The target is a DUF3124 domain-containing protein from Cyanophyceae.

Target sequence: MRLGGLIAVGLMAACAPSPPRSTAPNPMPTTGVPLGLAVNPNVTEIAPDQLPPVAQGQVVYVPVYSEIYDFGPSRPFQLTATLSLRNTDPVHPIFVEAVDYYDSSGTLVTAYLSQPLKLGPLASTAVVVESGNTFGGSGANFLVTWRAATSVSDPVIEAVMISTASQQGVSFLSLGRVIEER

Starting binder sequence: SEKIAIVGLILIALKRRDKKSAEQDKKYARGRLSDELMDVIERYAKAVFEGGSEEEKERLNREVVRLLREEQ

Backbone model:
């Protein structure tokens, strides 16, 4: 449809002799699987061709901190980040198209969704980024892309970072920022 | 990990002081978290919504995180 109009370029005229079959994306480590998938009927995967047209949607940027520095010269606290996605609309579903995690250099580290997710009314899910010194650093982020088939209230998309290493028992929020209205 | 995700949702709701979401998330959490972790979460929620001191809330927040780490 939107990008599909470009199919007329003829490059897509290839016969599609392959039947549609699941091209299993390489399974990501079990960490990061969206909470409630396959268990909660309001958190379900759908095929990309089942996504509705975009009546409303956003790209949401969420800063993430997989480590923070205290006053020491080089010993950062490691953090586990949990991204929360909450459909605040009491009537309509939303469709999460992508949950993508980038490191501090802006390089894509992980695409958490192998398929879009349908979040039913008032449903929520979460994605965990395991702590580690090689993936996100102190300047990582999520980009979350979602759409809806009608006007909906904006979802709440935020992260919490947690650590047990601090004397203060660290947990703190990072708020999502809409960077694109669709 | 499922437990980390569940606790993360609850912590977000509590830090937002969003009682409705916190109750929904705790309901989902029952039977999925240990009794000890649920007990501390309930005490933390009580401190948040019923006027606990900042010191008590910080202590309970740390306890939730500690128990979560121990129970993975």
């Amino acid at each position: 449809m939107r990008l599909g109009g470009l199919i007329a370029v003829g490059l897509m005229a290839a016969c599609a002799p392959s039947p549609p079959r699941s091209t299993a994306p390489n399974p990501m480590p079990t960490t990061g699987v969206p909470l409630g998938l396959a268990v909660n009927p309001n958190v379900t995967e759908i095929a990309p061709d089942q996504l509705p047209p975009v009546a409303q949607g956003q790209v949401v940027y969420v800063p993430v901190y997989s480590e923070i520095y205290d006053f020491g010269p080089s010993r950062p606290f490691q953090l586990t980040a949990t991204l929360s996605l909450r459909n605040t609309d009491p009537v309509h579903p939303i469709f999460v198209e992508a949950v993508d995690y980038y490191d501090s250099s802006g390089t894509l580290v992980t695409a958490y969704l192998s398929q879009p997710l349908k979040l039913g009314p008032l449903a929520s899910t979460a994605v965990v980024v395991e702590s580690g010194n090689t993936f996100g650093g102190s300047g990582a982020n999520f980009l979350v892309t979602w759409r809806a088939a009608t006007s909906v209230s904006d979802p709440v998309i935020e992260a919490v970072m947690i650590s047990t290493a601090s004397q203060q028992g660290v947990s703190f929020l990072s708020l999502g920022r809409v960077i694109e209205e669709r | 990990s499922e437990k980390i995700a569940i606790v993360g949702l609850i912590l977000i709701a509590l830090k937002r002081r969003d009682k409705k979401s916190a109750e929904q998330d705790k309901k989902y959490a029952r039977g999925r978290l240990s009794d000890e972790l649920m007990d501390v979460i309930e005490r933390y929620a009580k401190a948040v919504f019923e006027g606990g001191s900042e010191e008590e809330k910080e202590r309970l927040n740390r306890e939730v995180v500690r128990l979560l780490r121990e129970e993975q």

Every structure and every effect on binding described here is a computed prediction, not a measurement.

The first design makes the substitution L68I in the binder's fourth helix, where Leu68 just grazes the target's Ile162. It ranks higher and becomes the running best. Ile68 touches Ile162 just as lightly, while elsewhere the binder's Ser21 gains a hydrogen bond to the target's Arg86. The branched side chain may shift how the helices settle, but its own contact does not explain the gain.

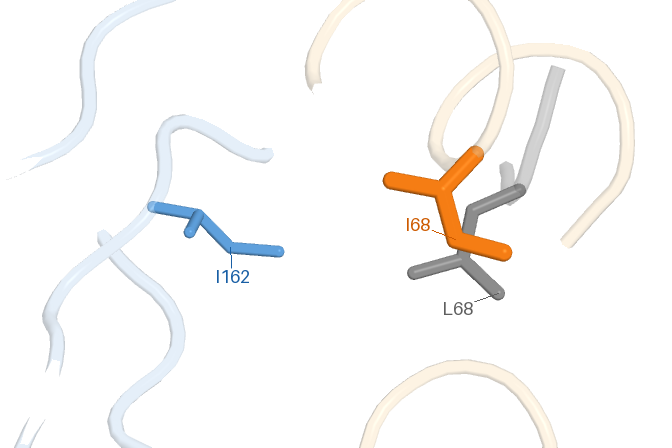
L68I beside the target's Ile162, with the old side chain in gray, the new one in orange and the target in blue. These views use one predicted model apiece and draw its polar contacts as dashes; a bond that most other predictions lack is treated as absent in the text.

Next come I4V and E58A together. Ile4, in the binder's first helix, rests against the target's Val128, while Glu58, in the fourth, has no lasting contact with the target. The pair ranks lower, and the binder can no longer be placed with confidence. Valine is a carbon shorter than isoleucine and may reach Val128 less well, though the two substitutions cannot be separated.

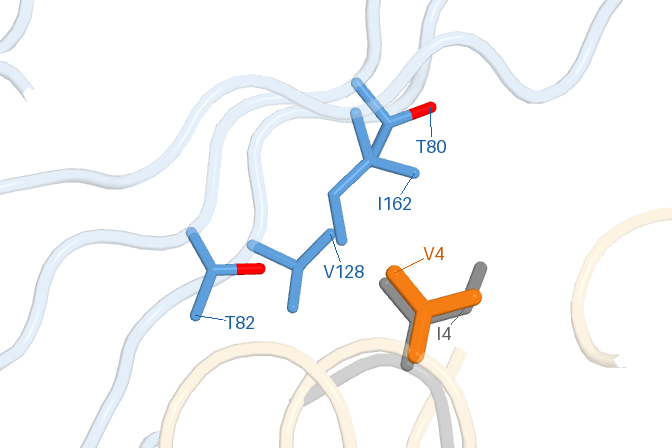
I4V with the target's Thr80, Thr82, Val128 and Ile162.

K15M replaces a first-helix lysine that hydrogen-bonds to the side chain and backbone of the target's Ser171 and lies against Ser171 and Leu173. This design ranks far lower, with no reliable binding position. Methionine cannot make the lysine's hydrogen bonds, which may matter in this particular version of the binder.

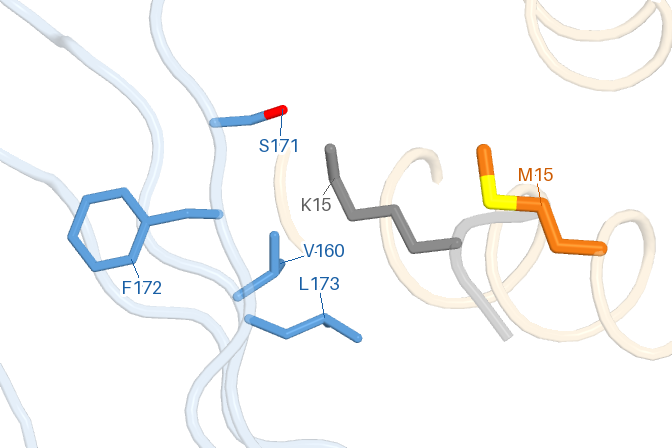
K15M laid onto the earlier design's pose, with the target's Val160, Ser171, Phe172 and Leu173.

Also in the first helix, Leu9 sits against the target's Leu35, Ser84 and Ala126. With L9M the design ranks higher and takes over as the running best. Met9 keeps Ala126 and trades the other partners for Ser124 and Thr125. A longer, unbranched side chain probably lies more easily along this strand of small residues.

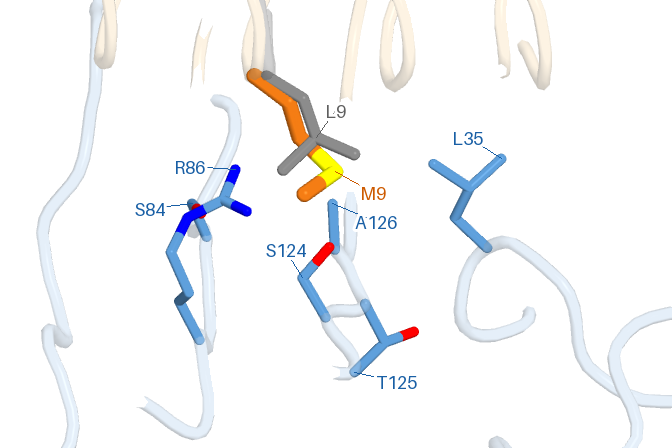
L9M with the target's Leu35, Ser84, Arg86, Ser124, Thr125 and Ala126.

I68E puts a glutamate where the binder's Ile68 brushes the target's Ile162. The result ranks far lower. Glu68 makes no consistent contact with the target, although the binder's Leu11 now leans on Ile162. Since leucine and isoleucine both serve here, the likely cost is a charge in a nonpolar spot, perhaps upsetting the binder's own packing.

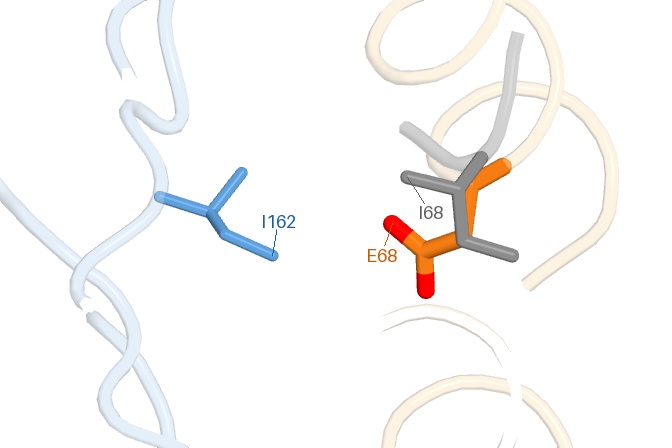
I68E beside the target's Ile162.

K26I changes a lysine in the binder's second helix that makes no regular contact with the target. It ranks higher, and Ile26 is carried forward. The isoleucine stays clear of the target too, so the contacts offer no explanation. An effect on the binder's own fold is possible.

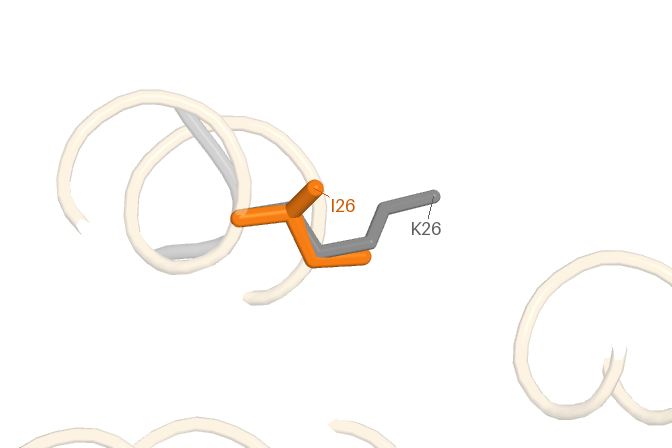
K26I, with no target residue close enough to be drawn.

The next design pairs A5K with V65I. Ala5, in the first helix, touches the target's Leu35, and Val65, in the fourth, meets Ile162 and Gly169. Together they rank lower than the running best. Lys5 keeps Leu35, reaches Ala126 and Val128, and hydrogen-bonds to the backbone of Val33, while Ile65 adds Val170 and Ser171. The binder's Lys15 picks up Val160, but its Ile4 loses Val128. The long lysine may be displacing its neighbor, though either substitution could be responsible.

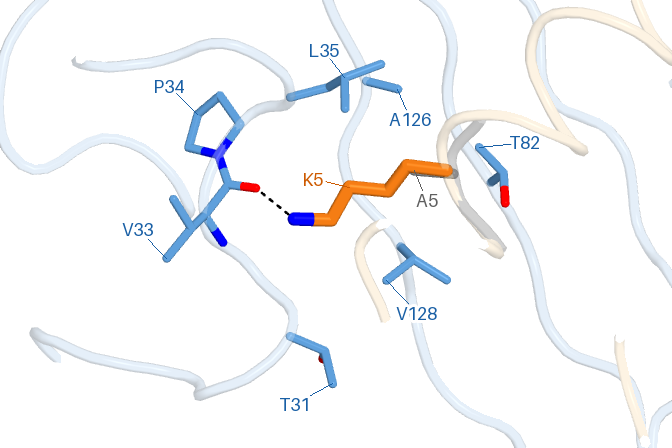
A5K among the target's Val33, Leu35, Ala126 and Val128.

A5V, R16Y and V65R arrive together. Ala5 lies against the target's Leu35 and Val65 against Ile162 and Gly169, while Arg16, in the first helix, touches Val156 and forms a salt bridge with Glu158. The combination ranks far lower, and where the binder sits becomes uncertain. It adds bulk at position 5, removes a salt bridge and brings a charge up to the nonpolar Ile162, and none of these can be singled out.

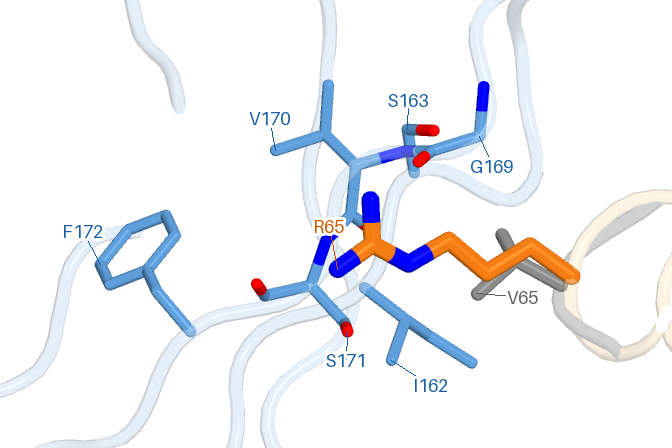
V65R laid onto the earlier design's pose, with the target's Ile162, Gly169, Val170 and Ser171.

V65I now appears with R69G, both in the fourth helix. Val65 contacts the target's Ile162 and Gly169, and Arg69 rests on Thr164 and hydrogen-bonds to the backbone of Ser166. This design ranks higher, so both substitutions join the running best. Ile65 keeps the valine's partners and extends to Ser171, while Gly69 only skims Thr164. The extra carbon may fill the space better, or losing the arginine may let the helix settle. Either way, the arginine's hydrogen bond is dispensable here.

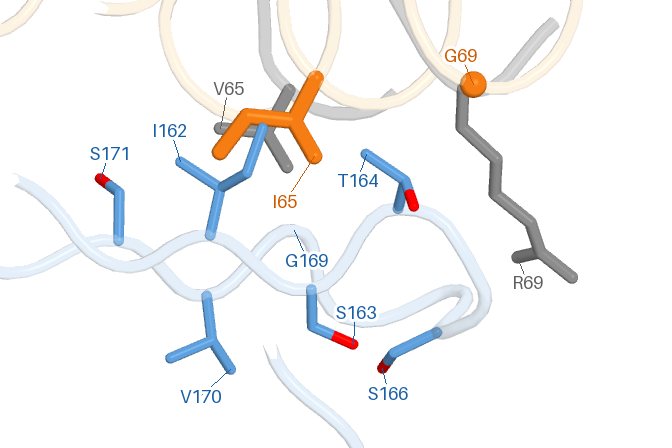
V65I and R69G with the target's Ile162, Thr164, Ser166, Gly169 and Ser171.

K15M is tried on this updated binder, where Lys15 hydrogen-bonds to the target's Ser171 and lies against Ser171 and Leu173. It ranks about the same, and the running best is unchanged. Met15 settles against Phe172 and Leu173. Elsewhere, the binder's Ile12 loses Ala159 and its Asn61 loses a hydrogen bond to the backbone of Gly169. New nonpolar contact may offset these losses. The contrast with the earlier K15M suggests that the need for lysine depends on the rest of the binder.

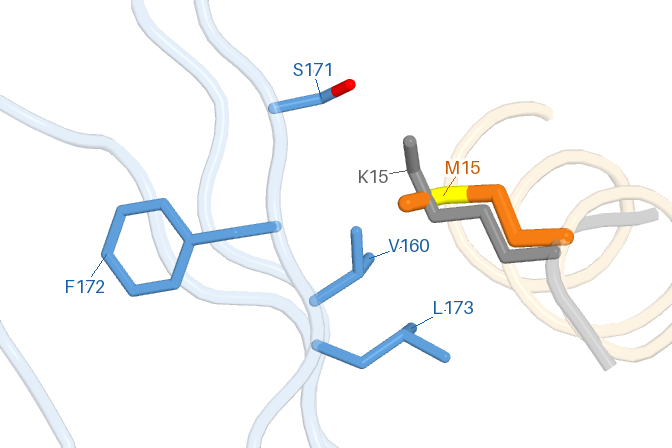
K15M with the target's Val160, Ser171, Phe172 and Leu173.

Another design combines K15M with R16S, replacing both the lysine bonded to the target's Ser171 and the arginine that forms a salt bridge with Glu158. The pair ranks higher and is kept. Met15 covers Ser171, Phe172 and Leu173, and Ser16 makes only glancing contact with Glu158 and Leu173. The binder's Asn61 gives up its bond to the Gly169 backbone, and its Arg62 leaves Gln168. Because K15M alone is neutral on the same binder, R16S seems to make the difference, at least alongside methionine. A small neighbor may let Met15 seat better, and an exposed salt bridge is often worth little.

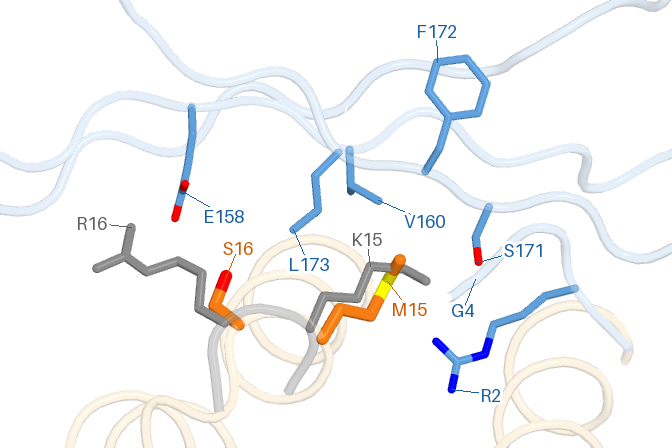
K15M and R16S with the target's Glu158, Val160, Ser171, Phe172 and Leu173.

E58Q removes the charge from the binder's Glu58, which has no persistent partner on the target. The ranking is essentially unchanged, and the substitution is not kept. Gln58 finds no partner either, so this charge appears to matter little.

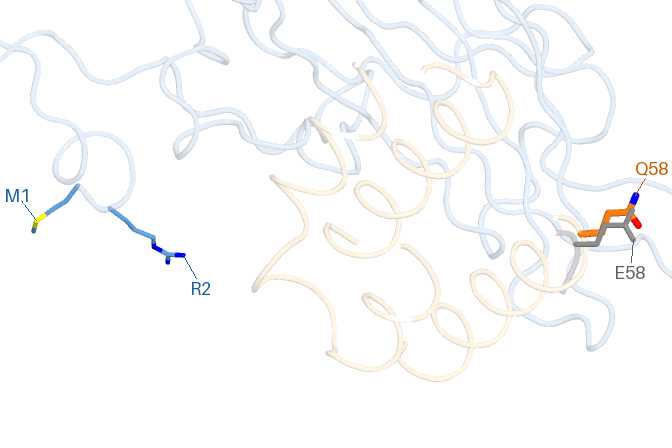
E58Q near the target's Met1 and Arg2.

I4Y places an aromatic ring where the binder's Ile4 meets the target's Val128. This one ranks far lower. Tyr4 keeps Val128 and also reaches Thr80, Ile162 and Thr164, and the binder's Arg62 regains Gln168. Touching more of the target evidently does not guarantee a better fit. Taken with the earlier valine design, this suggests a site that suits isoleucine's size, though the contacts show no clear fault.

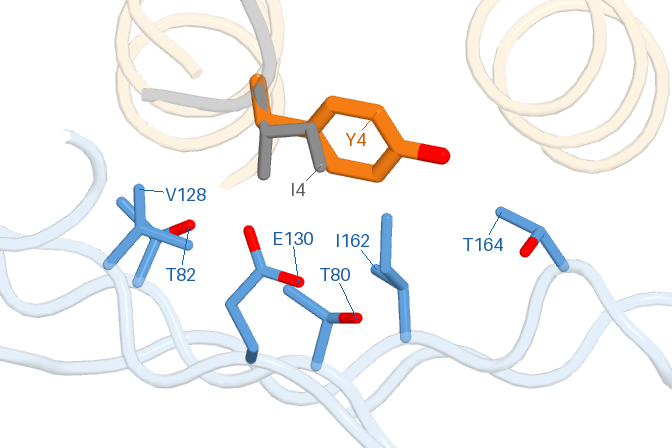
I4Y with the target's Thr80, Val128, Ile162 and Thr164.

L11N and N61S are made together. Leu11, in the first helix, lightly touches the target's Ile162, and Asn61, in the fourth, hydrogen-bonds to Ser171. The design ranks far lower and has no dependable placement on the target. Asparagine may disrupt nonpolar packing around position 11, and serine may be too short to reach Ser171. Their separate effects are unknown.

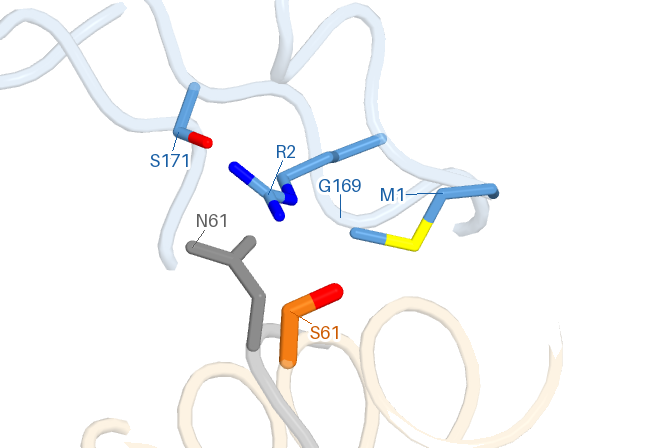
N61S laid onto the earlier design's pose, with the target's Gly169 and Ser171.

At the binder's N-terminus, S1E replaces a serine whose backbone hydrogen-bonds to the target's Glu130. It ranks level with the running best and is left behind. Glu1 touches Thr31 and Val128 and hydrogen-bonds to the backbone of Gly32, but it also brings a negative charge close to Glu130, and the binder's Ile65 loses Gly169. The gains and costs plausibly cancel.

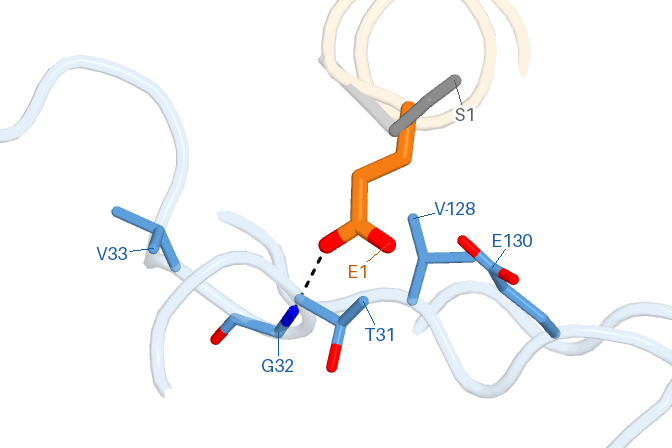
S1E with the target's Thr31, Gly32, Val128 and Glu130.

M9Q, K57Q and E58Q introduce three glutamines. Met9 lies against the target's Ser84 and Ala126, while Lys57 and Glu58, in the fourth helix, have no stable contact with the target. The trio ranks higher and becomes the running best. Gln9 keeps both of the methionine's partners and hydrogen-bonds to Ser84, Ser124 and the backbone of Thr125, whereas Gln57 and Gln58 remain out of contact. Glutamine has roughly methionine's reach, with an amide tip that suits these hydroxyl-bearing strands. That makes M9Q the likeliest contributor, especially as E58Q alone is neutral, but a role for K57Q cannot be excluded.

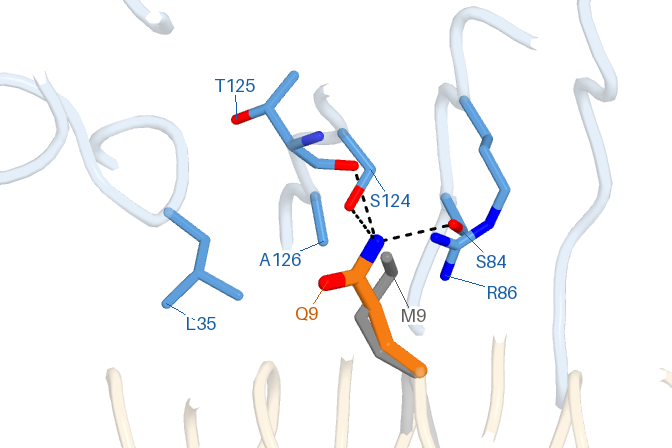
M9Q with the target's Ser84, Ser124, Thr125 and Ala126.

A5L enlarges the binder's Ala5, which sits against the target's Leu35. The design ranks lower. Leu5 adds Ala126, Val127 and Val128, the binder's Met15 gains Val160, and its Ser16 forms a hydrogen bond with Glu158. As with lysine at position 5, however, Ile4 loses Val128. A larger side chain here probably nudges the first helix out of its preferred seat.

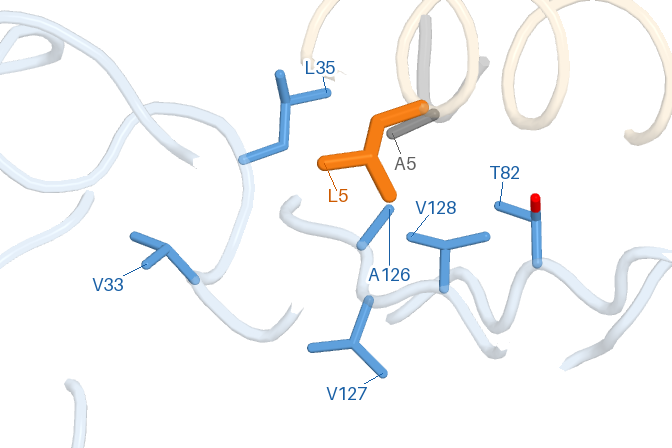
A5L with the target's Leu35, Ala126, Val127 and Val128.

The best design overall is therefore the one that introduces the three glutamines. It differs from the start by L9Q, K15M, R16S, K26I, K57Q, E58Q, V65I, L68I and R69G, ranks far higher, and has a confidently predicted interface.

Final binder sequence: SEKIAIVGQILIALMSRDKKSAEQDIKYARGRLSDELMDVIERYAKAVFEGGSEEEQQRLNREVIRLIGEEQ

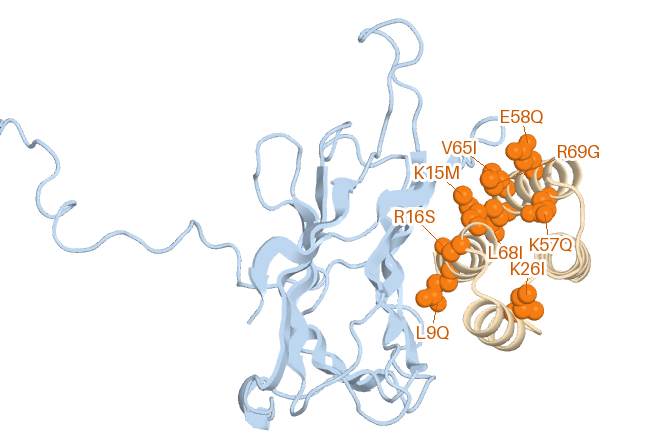
The whole final complex, with the target in pale blue, the binder in pale orange and the side chains that differ from the start as orange spheres.

Against this target, the predictions favor a first helix that lies across the strands with closely fitted side chains. That means isoleucine at binder position 4 against the target's Val128, a small alanine at 5 and isoleucine at 6 beside Leu35, and isoleucine at 12 over Ala159, Val160 and Leu173. Position 9 suits a long, unbranched side chain, with glutamine able to hydrogen-bond to the target's Ser84 and Ser124. Methionine at 15, against Phe172 and Leu173, is favored when paired with serine at 16 in the improved binder.

From the fourth helix, the favored designs keep Asn61 bonded to the target's Ser171 and place nonpolar side chains at 65 and 68, near Ile162. From the second, Ser21 and Asp25 engage the target's Arg86 and Tyr28 meets Leu35, although these positions are never varied. Isoleucine at 26 is favored without touching the target.

The predictions argue against tyrosine at 4, anything larger than alanine at 5 and a negative charge at 68. With less certainty, because the substitutions come in groups, they also disfavor valine at 4, asparagine at 11, serine at 61, tyrosine at 16 and arginine at 65. Extra contacts alone are a poor guide to predicted binding here, since several lower-ranking designs gain them, while higher-ranking ones give up a salt bridge or a hydrogen bond.